How does a small helical protein grip a surface of aromatic rings and prolines, interspersed with polar groups that water already satisfies? That is the problem posed by this site on an Imm45 family immunity protein from Acinetobacter. Every structure and binding outcome here is a computed prediction, with nothing measured at the bench.

The target sequence is: MNWSKLVDNPNIRIQRGMLFKFEKKYPFKEEVIMMTCEEGFNPFGLGLISLTGAQAGDNMYTLFPNEATRNGLMSKSLIENWNEWVYPNCNINEVMIHEGLSAHEL

The starting design, a 78-residue minibinder, is: MDKVFRIYRLAVKLIEEKVDDDLFYKVKEEGMSYKEFRDIVREKVFEELYEKVKDEITKEELYEIIDVAAFEIHRKIR

This is the structural model for those sequences.
Amino acid sequence: MNWSKLVDNPNIRIQRGMLFKFEKKYPFKEEVIMMTCEEGFNPFGLGLISLTGAQAGDNMYTLFPNEATRNGLMSKSLIENWNEWVYPNCNINEVMIHEGLSAHEL
Amino acid sequence: MDKVFRIYRLAVKLIEEKVDDDLFYKVKEEGMSYKEFRDIVREKVFEELYEKVKDEITKEELYEIIDVAAFEIHRKIR
Repeated sequence: MNWSKLVDNPNIRIQRGMLFKFEKKYPFKEEVIMMTCEEGFNPFGLGLISLTGAQAGDNMYTLFPNEATRNGLMSKSLIENWNEWVYPNCNINEVMIHEGLSAHEL
Repeated sequence: MDKVFRIYRLAVKLIEEKVDDDLFYKVKEEGMSYKEFRDIVREKVFEELYEKVKDEITKEELYEIIDVAAFEIHRKIR
């Protein structure tokens, strides 16, 4: 199981179950892990749910725009729009991606 | 609890008071971007909020708090 920088993976398709790790900056200085999830009843619905932190297990944290997911969301689009879609004022070079956990890793 | 979280909650409350039906509709139905929403919200709330908290926080820090508060509100509306 390996975390790598999101920016080092600009040509992959973002799929459900993939994980992202990043630090929320001032004022809520907290490292968080989020997972890519599909939205039910929306064939293009893709977004993130929080796995750690104060919002862990809450409703879908964010949904990516349908126009960004219609033909599959490429990581380059997520890199370019991270501060709009996920969390403002992030250092995109510090965002980590993981292809997803398996049960034996927990 | 601490100063930063208190000011953040003040920011959220004030932003919610300043989001009228027209702005809500623009975010919800017309797809107004976070950046555009944030810029409108900054203009609506900065001076009133800063007047209340200027002895506790810098202008730069307050803009950062407003930006995060605006992001949370925009995310919940859209």

Each trial makes mutations in the current lead, meaning the best binder so far.

Problem: In the binder, Tyr8 on helix 1 rests against target Phe28. On helix 4, Phe71 packs against target Trp85, Val86, Tyr87 and Pro88, while Glu72 grazes target Gln55 and Tyr61. Is p.Tyr8Asn/p.Phe71Pro/p.Glu72Val predicted to bind worse than the start?

Solution: Yes, worse, and the variant has no reliable placement on the target. Losing two aromatic rings and putting proline in a helix are both plausible causes, but this trial cannot separate them.

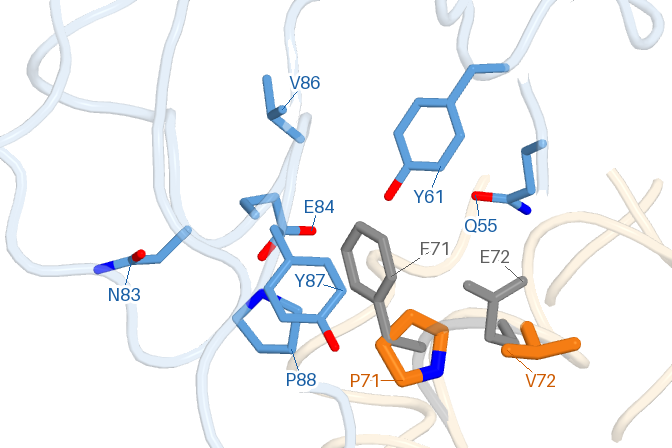
Mutations p.Phe71Pro/p.Glu72Val are overlaid on the earlier pose near target Gln55, Tyr61 and Tyr87, with old side chains gray, new ones orange and target residues blue. Dashes in these pictures mark polar contacts in a single prediction; only those that persist from model to model count as bonds in the text.

Problem: Binder Phe5, on helix 1, also leans on target Phe28. Would p.Phe5Trp be preferred over the current lead?

Solution: No, the two are predicted to bind about equally, so Phe5 stays. Tryptophan meets the same target ring, and its extra area apparently adds little.

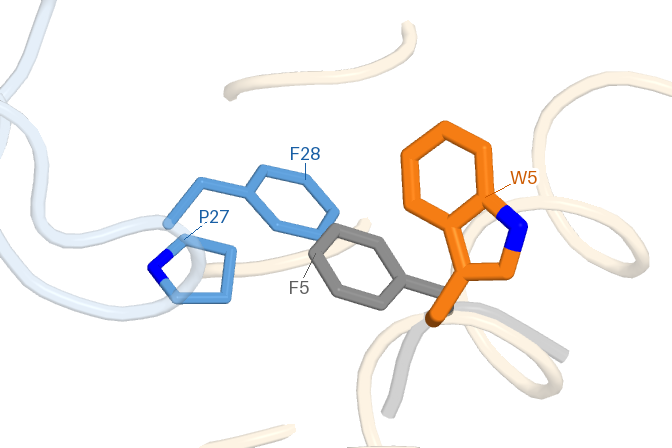
The p.Phe5Trp mutation is shown with target Pro27 and Phe28.

Problem: Binder Tyr34, on helix 3, touches target Glu84 and Pro88 and makes a backbone hydrogen bond to that glutamate. On helix 4, Ile65 meets target Tyr26 and Pro27, and Phe71 covers target Trp85 through Pro88. Does p.Tyr34Glu/p.Ile65Val/p.Phe71Leu lose or gain affinity?

Solution: It loses predicted affinity, and no convincing complex emerges. All three mutations trim nonpolar surface, and the new glutamate may also repel target Glu84.

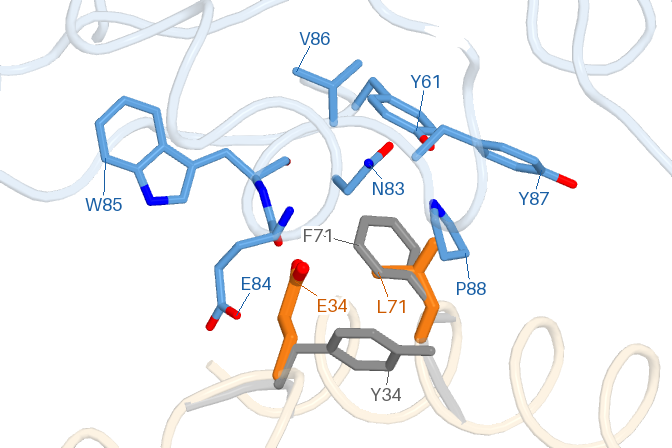
Mutations p.Tyr34Glu/p.Phe71Leu are laid onto the earlier pose beside target Glu84 through Pro88.

Problem: On binder helix 4, Glu72 brushes target Gln55 and Tyr61, while Arg75 lies against target Tyr61 and Thr62 and hydrogen bonds to the former's backbone. Arg78, at the binder's tail, hydrogen bonds to target Thr62. What does p.Glu72Gln/p.Arg75Ala/p.Arg78Glu do to the interaction?

Solution: It loosens the modelled interaction and leaves the pose uncertain. A likely reason is that neither alanine nor glutamate can replace arginine as a long hydrogen bond donor.

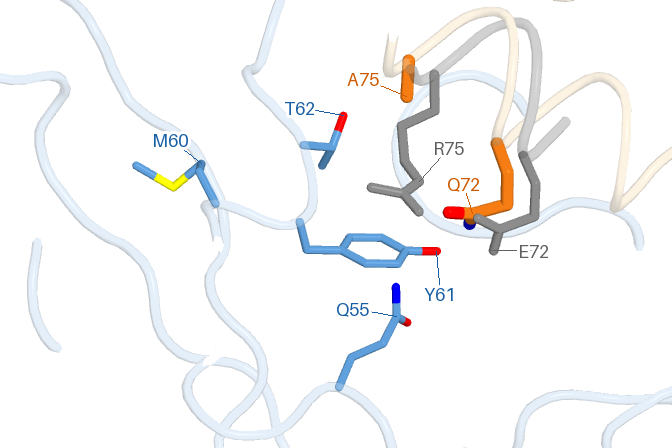
Mutations p.Glu72Gln/p.Arg75Ala appear with target Gln55, Tyr61 and Thr62.

Problem: Binder Ser33 sits in a loop, just within reach of target Glu84. Binder Tyr8 and Phe71 cover target Phe28 and Trp85 through Pro88, respectively. Is p.Tyr8Trp/p.Ser33Gly/p.Phe71Ile expected to bind worse?

Solution: Yes, worse, with no dependable pose. Branched isoleucine may be a poor substitute for a flat ring, though the bulky tryptophan or flexible glycine could also be responsible.

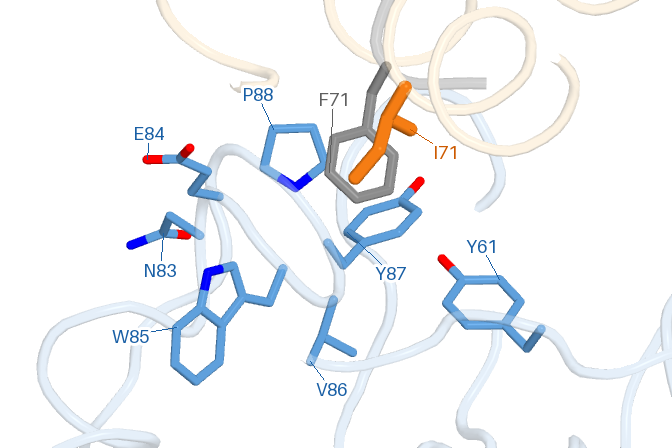
The p.Phe71Ile mutation is drawn with target Tyr61 and Asn83 through Pro88.

Problem: The binder's terminal Arg78 donates a hydrogen bond to target Thr62. Would p.Arg78Gln engage the target better than the current lead?

Solution: No, the lead is predicted to bind better, and the variant cannot be placed with confidence. This single mutation shows that position 78 matters in its own right. Glutamine can also donate hydrogen bonds, so arginine's reach or charge is probably what counts.

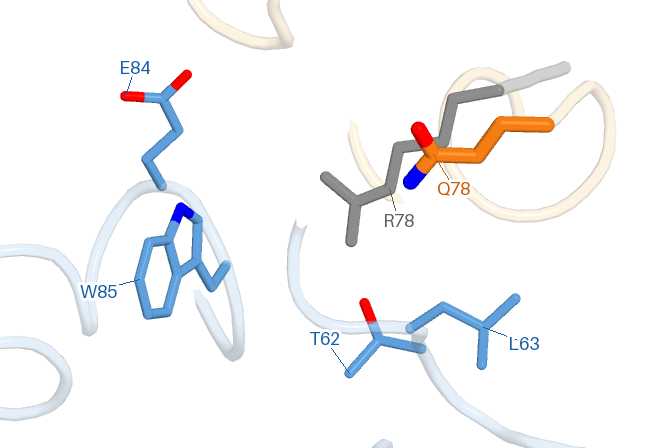
The p.Arg78Gln mutation appears with target Thr62, Leu63, Glu84 and Trp85.

Problem: Binder Ile57, in a loop, skims target Tyr26. On helix 4, Asp67 lightly touches target Pro88 and Asn89, a turn away from where Phe71 meets target Trp85 through Pro88. Does p.Ile57Val/p.Asp67Glu/p.Phe71Trp gain affinity or lose it?

Solution: Predicted affinity falls, and the binding geometry is unresolved. Each mutation keeps its residue's chemical class, which suggests a problem of fit, perhaps an oversized tryptophan or an overlong glutamate.

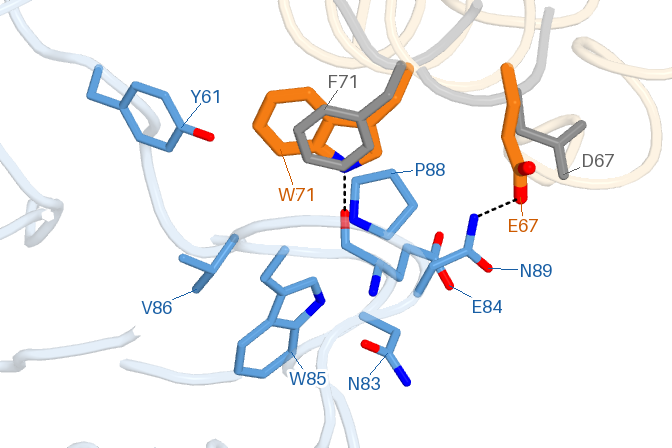
Mutations p.Asp67Glu/p.Phe71Trp are shown with target Trp85, Val86, Pro88 and Asn89.

Problem: Binder Val4, on helix 1, joins Ile65 against target Tyr26 and Pro27, while binder Phe71 lies on target Trp85 through Pro88. How does p.Val4Thr/p.Ile65Val/p.Phe71Val affect the interaction?

Solution: It weakens the computed interaction, and no trustworthy pose is found. One side chain turns polar and two shrink, probably eroding hydrophobic contact at both patches. The starting design remains the lead.

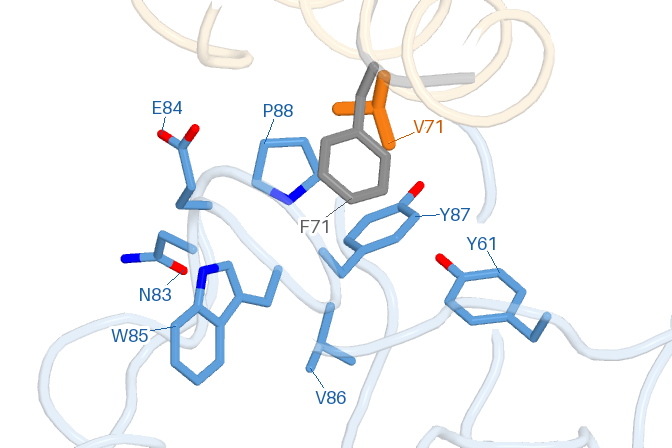
The p.Phe71Val mutation is superimposed on the earlier pose near target Tyr61 and Trp85 through Pro88.

Problem: Binder Tyr34 contacts target Glu84 and Pro88, Glu64 on helix 4 lies against target Tyr26, and loop residue Thr58 has no consistent partner. Is p.Tyr34Phe/p.Thr58Asn/p.Glu64Asp predicted to bind worse?

Solution: No, far better, and it becomes the current lead. Binder Phe34 and Asp64 keep their predecessors' contacts, including the backbone hydrogen bond to target Glu84, which needs no tyrosine hydroxyl. Binder Val4 now reaches target Phe28 too. These modest changes do not readily explain so large a gain, and no single mutation can claim it.

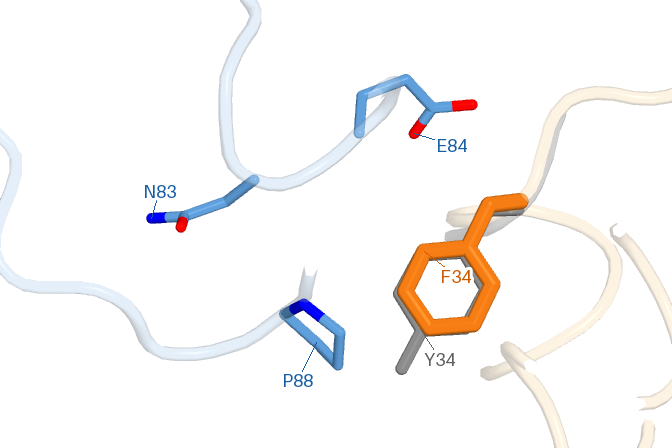
The p.Tyr34Phe mutation is shown with target Asn83, Glu84 and Pro88.

Problem: In this lead, Val4 touches target Tyr26, Pro27 and Phe28, Phe71 covers target Trp85 through Pro88, and Glu72 grazes target Tyr61 and Tyr87. Would p.Val4Ile/p.Phe71Leu/p.Glu72Gln be the preferred binder?

Solution: No, the lead is predicted to bind far better. Binder Ile4 keeps the same partners, but Leu71 only skims its patch and Gln72 makes no lasting contact. Binder Phe34 lets go of target Pro88, which binder Val68 picks up, and binder Arg78 trades its hydrogen bond to target Thr62 for contact with target Pro65. Losing the ring at 71 may unsettle the surrounding interface, although that mutation is not isolated.

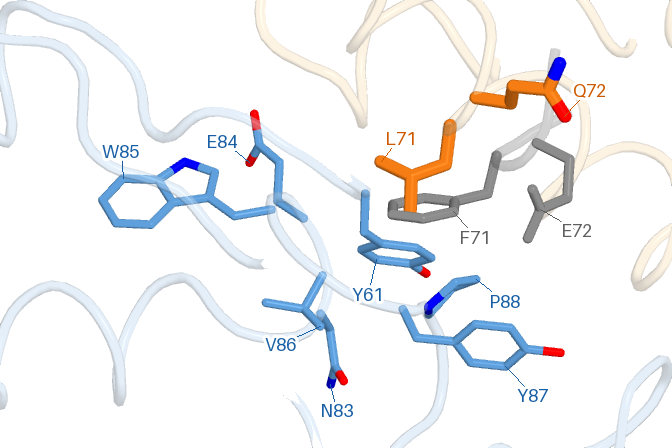
Mutations p.Phe71Leu/p.Glu72Gln appear with target Tyr61 and Glu84 through Pro88.

Problem: Binder Arg75 lies along target Tyr61 and hydrogen bonds to its backbone. Does p.Arg75Tyr lose or gain affinity relative to the current lead?

Solution: It loses a great deal of predicted affinity and has no credible pose. A rigid phenol probably cannot copy the way arginine both lines the target residue and reaches its backbone carbonyl.

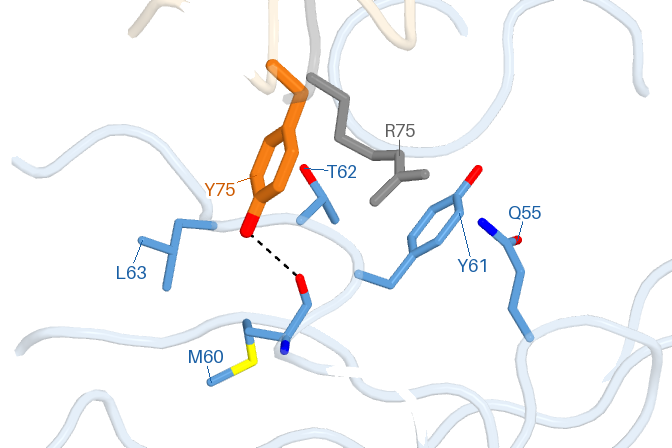
The p.Arg75Tyr mutation is drawn with target Gln55 and Met60 through Leu63.

Problem: Binder Glu61, on helix 4, rests on target Tyr26. Binder Tyr8 meets target Phe28, and binder Phe71 covers target Trp85 through Pro88. What does p.Tyr8Met/p.Glu61Trp/p.Phe71Val do to binding?

Solution: It greatly loosens the modelled interaction, leaving no clear placement. Removing rings from both patches may cost more than a tryptophan elsewhere can repay, or the tryptophan itself may crowd the site.

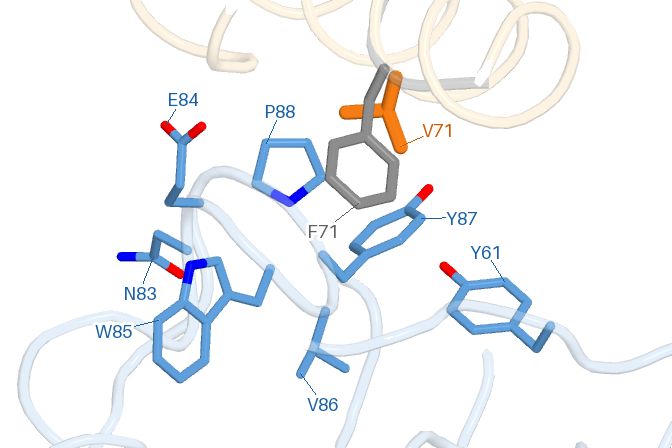
The p.Phe71Val mutation is overlaid on the earlier pose with target Tyr61 and Asn83 through Pro88.

Problem: Binder Ser33, in the loop before helix 3, makes only glancing contact with target Glu84. Is p.Ser33Thr expected to bind worse?

Solution: No, better, and the mutation is carried forward. Binder Thr33 now packs against target Glu84. Its added methyl group plausibly fills a small gap while the hydroxyl is retained.

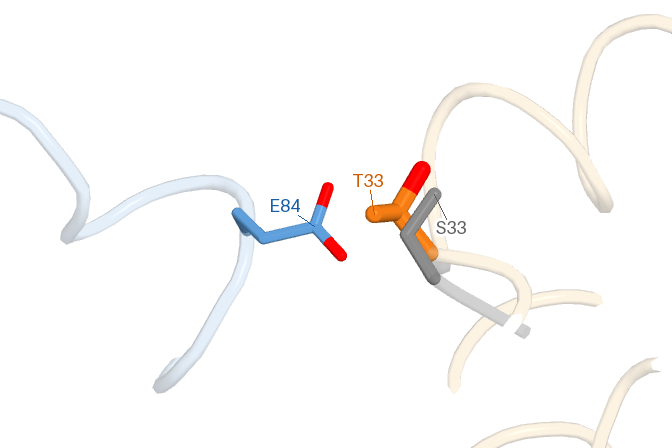
The p.Ser33Thr mutation is shown beside target Glu84.

Problem: In the current lead, Asp67 on helix 4 hydrogen bonds to target Asn89. Would p.Asp67Ser be favored over it?

Solution: No, the lead is predicted to bind far better. Binder Ser67 only brushes target Pro88 and Asn89, and binder Val4 loses touch with target Phe28. Serine seems too short to keep the hydrogen bond, and a new one from binder Glu72 to target Gln55 does not make up the loss.

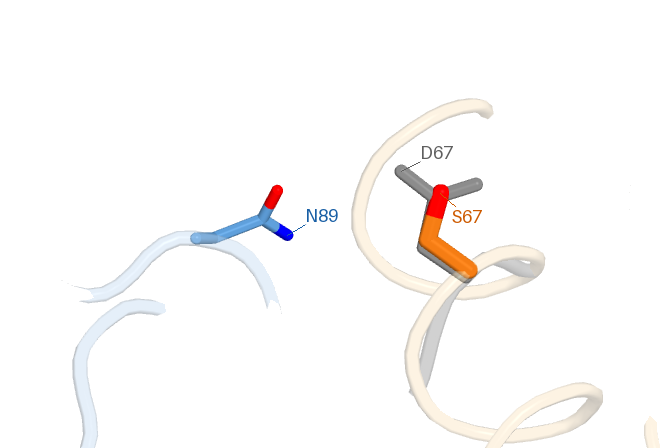
The p.Asp67Ser mutation is shown beside target Asn89.

Problem: Binder Tyr50, on helix 3, has no persistent contact with the target. Does p.Tyr50Trp gain or lose affinity?

Solution: Neither: predicted affinity is about the same, and Tyr50 stays. Tryptophan does not engage the target either, which likely explains the tolerance.

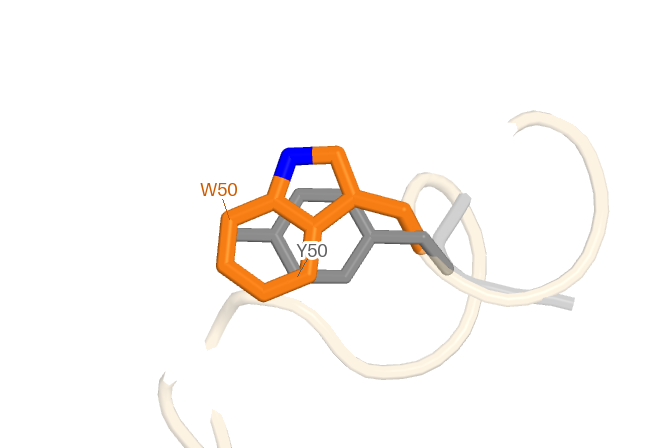
The p.Tyr50Trp mutation has no target residue close enough to draw.

Problem: Binder Asp64 sits against target Tyr26, while Met1 at the binder's N terminus and Arg42 on helix 3 have no regular target partners. What does p.Met1Ser/p.Arg42Tyr/p.Asp64Gln do to the interaction?

Solution: It tightens the predicted interaction, and all three mutations join the lead. Binder Gln64 still meets target Tyr26, and the other two remain off the interface. A neutral amide may suit the ring's neighborhood better than a carboxylate, but the contacts do not reveal which mutation helps.

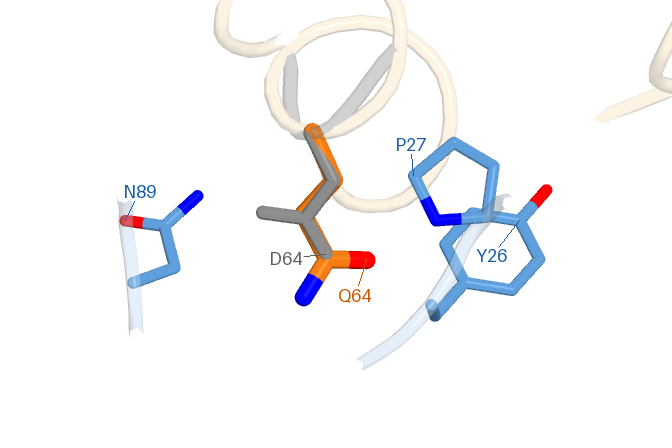
The p.Asp64Gln mutation appears with target Tyr26, Pro27 and Asn89.

Problem: Binder Phe5 touches target Phe28, binder Glu61 meets target Tyr26, and binder Phe71 spans target Trp85 through Pro88. Is p.Phe5Leu/p.Glu61Trp/p.Phe71Trp predicted to bind worse?

Solution: Yes, far worse, with no reliable complex to inspect. Two tryptophans may overfill the interface, and leucine gives up an aromatic contact, but their separate effects are unknown.

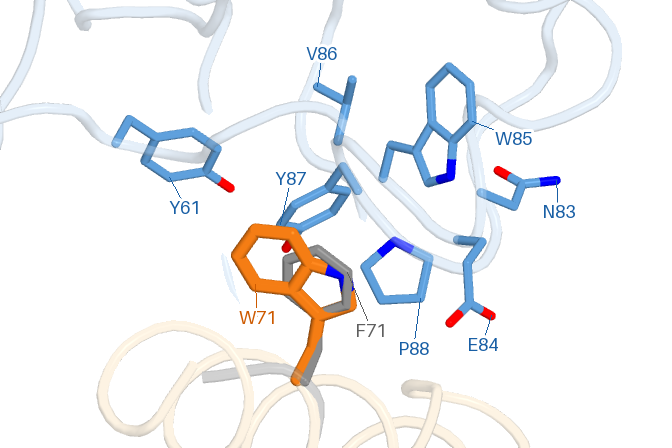
The p.Phe71Trp mutation is drawn with target Tyr61 and Asn83 through Pro88.

The best design overall carries p.Met1Ser/p.Ser33Thr/p.Tyr34Phe/p.Arg42Tyr/p.Thr58Asn/p.Glu64Gln. It is predicted to bind far better than the start, with a confidently modelled interface.

Its sequence is: SDKVFRIYRLAVKLIEEKVDDDLFYKVKEEGMTFKEFRDIVYEKVFEELYEKVKDEINKEELYQIIDVAAFEIHRKIR

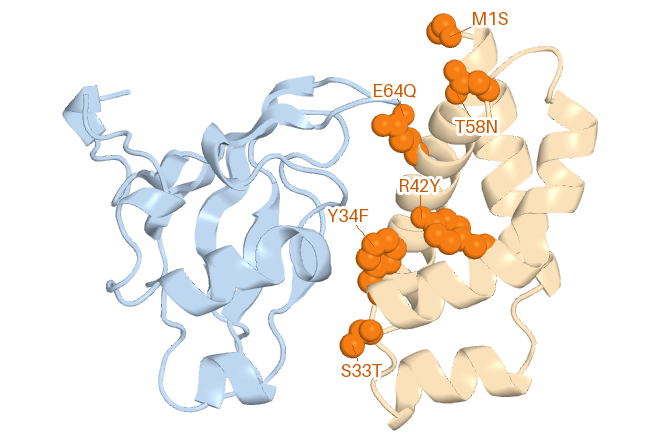
The final complex shows the target in pale blue and the binder in pale orange, with side chains that differ from the start as orange spheres.

The predictions favor a binder that covers two nonpolar patches with well-fitted side chains. Target Tyr26, Pro27 and Phe28 take binder Val4, Phe5, Tyr8, Ile65 and Val68, edged by Glu61 and Gln64, and position 5 also accepts tryptophan. Target Trp85 through Pro88 takes binder Phe71. Every variant replacing that ring with proline, leucine, isoleucine, valine or tryptophan fares worse, though always alongside other mutations. Nearby, threonine is favored over serine at binder position 33, while binder Phe34 touches target Pro88 and, like Lys35, makes a backbone hydrogen bond to target Glu84. Binder Phe34 and Gln64 arrive in groups of mutations, so their individual value is uncertain.

Around those patches, the predictions favor polar side chains with enough reach: binder Asp67 for target Asn89, Arg75 for the backbone of target Tyr61, and Arg78 for target Thr62 and the backbone of target Trp85. A single substitution at each lowers predicted binding. They therefore argue against shortening that aspartate, replacing either arginine, or resizing the phenylalanine at 71.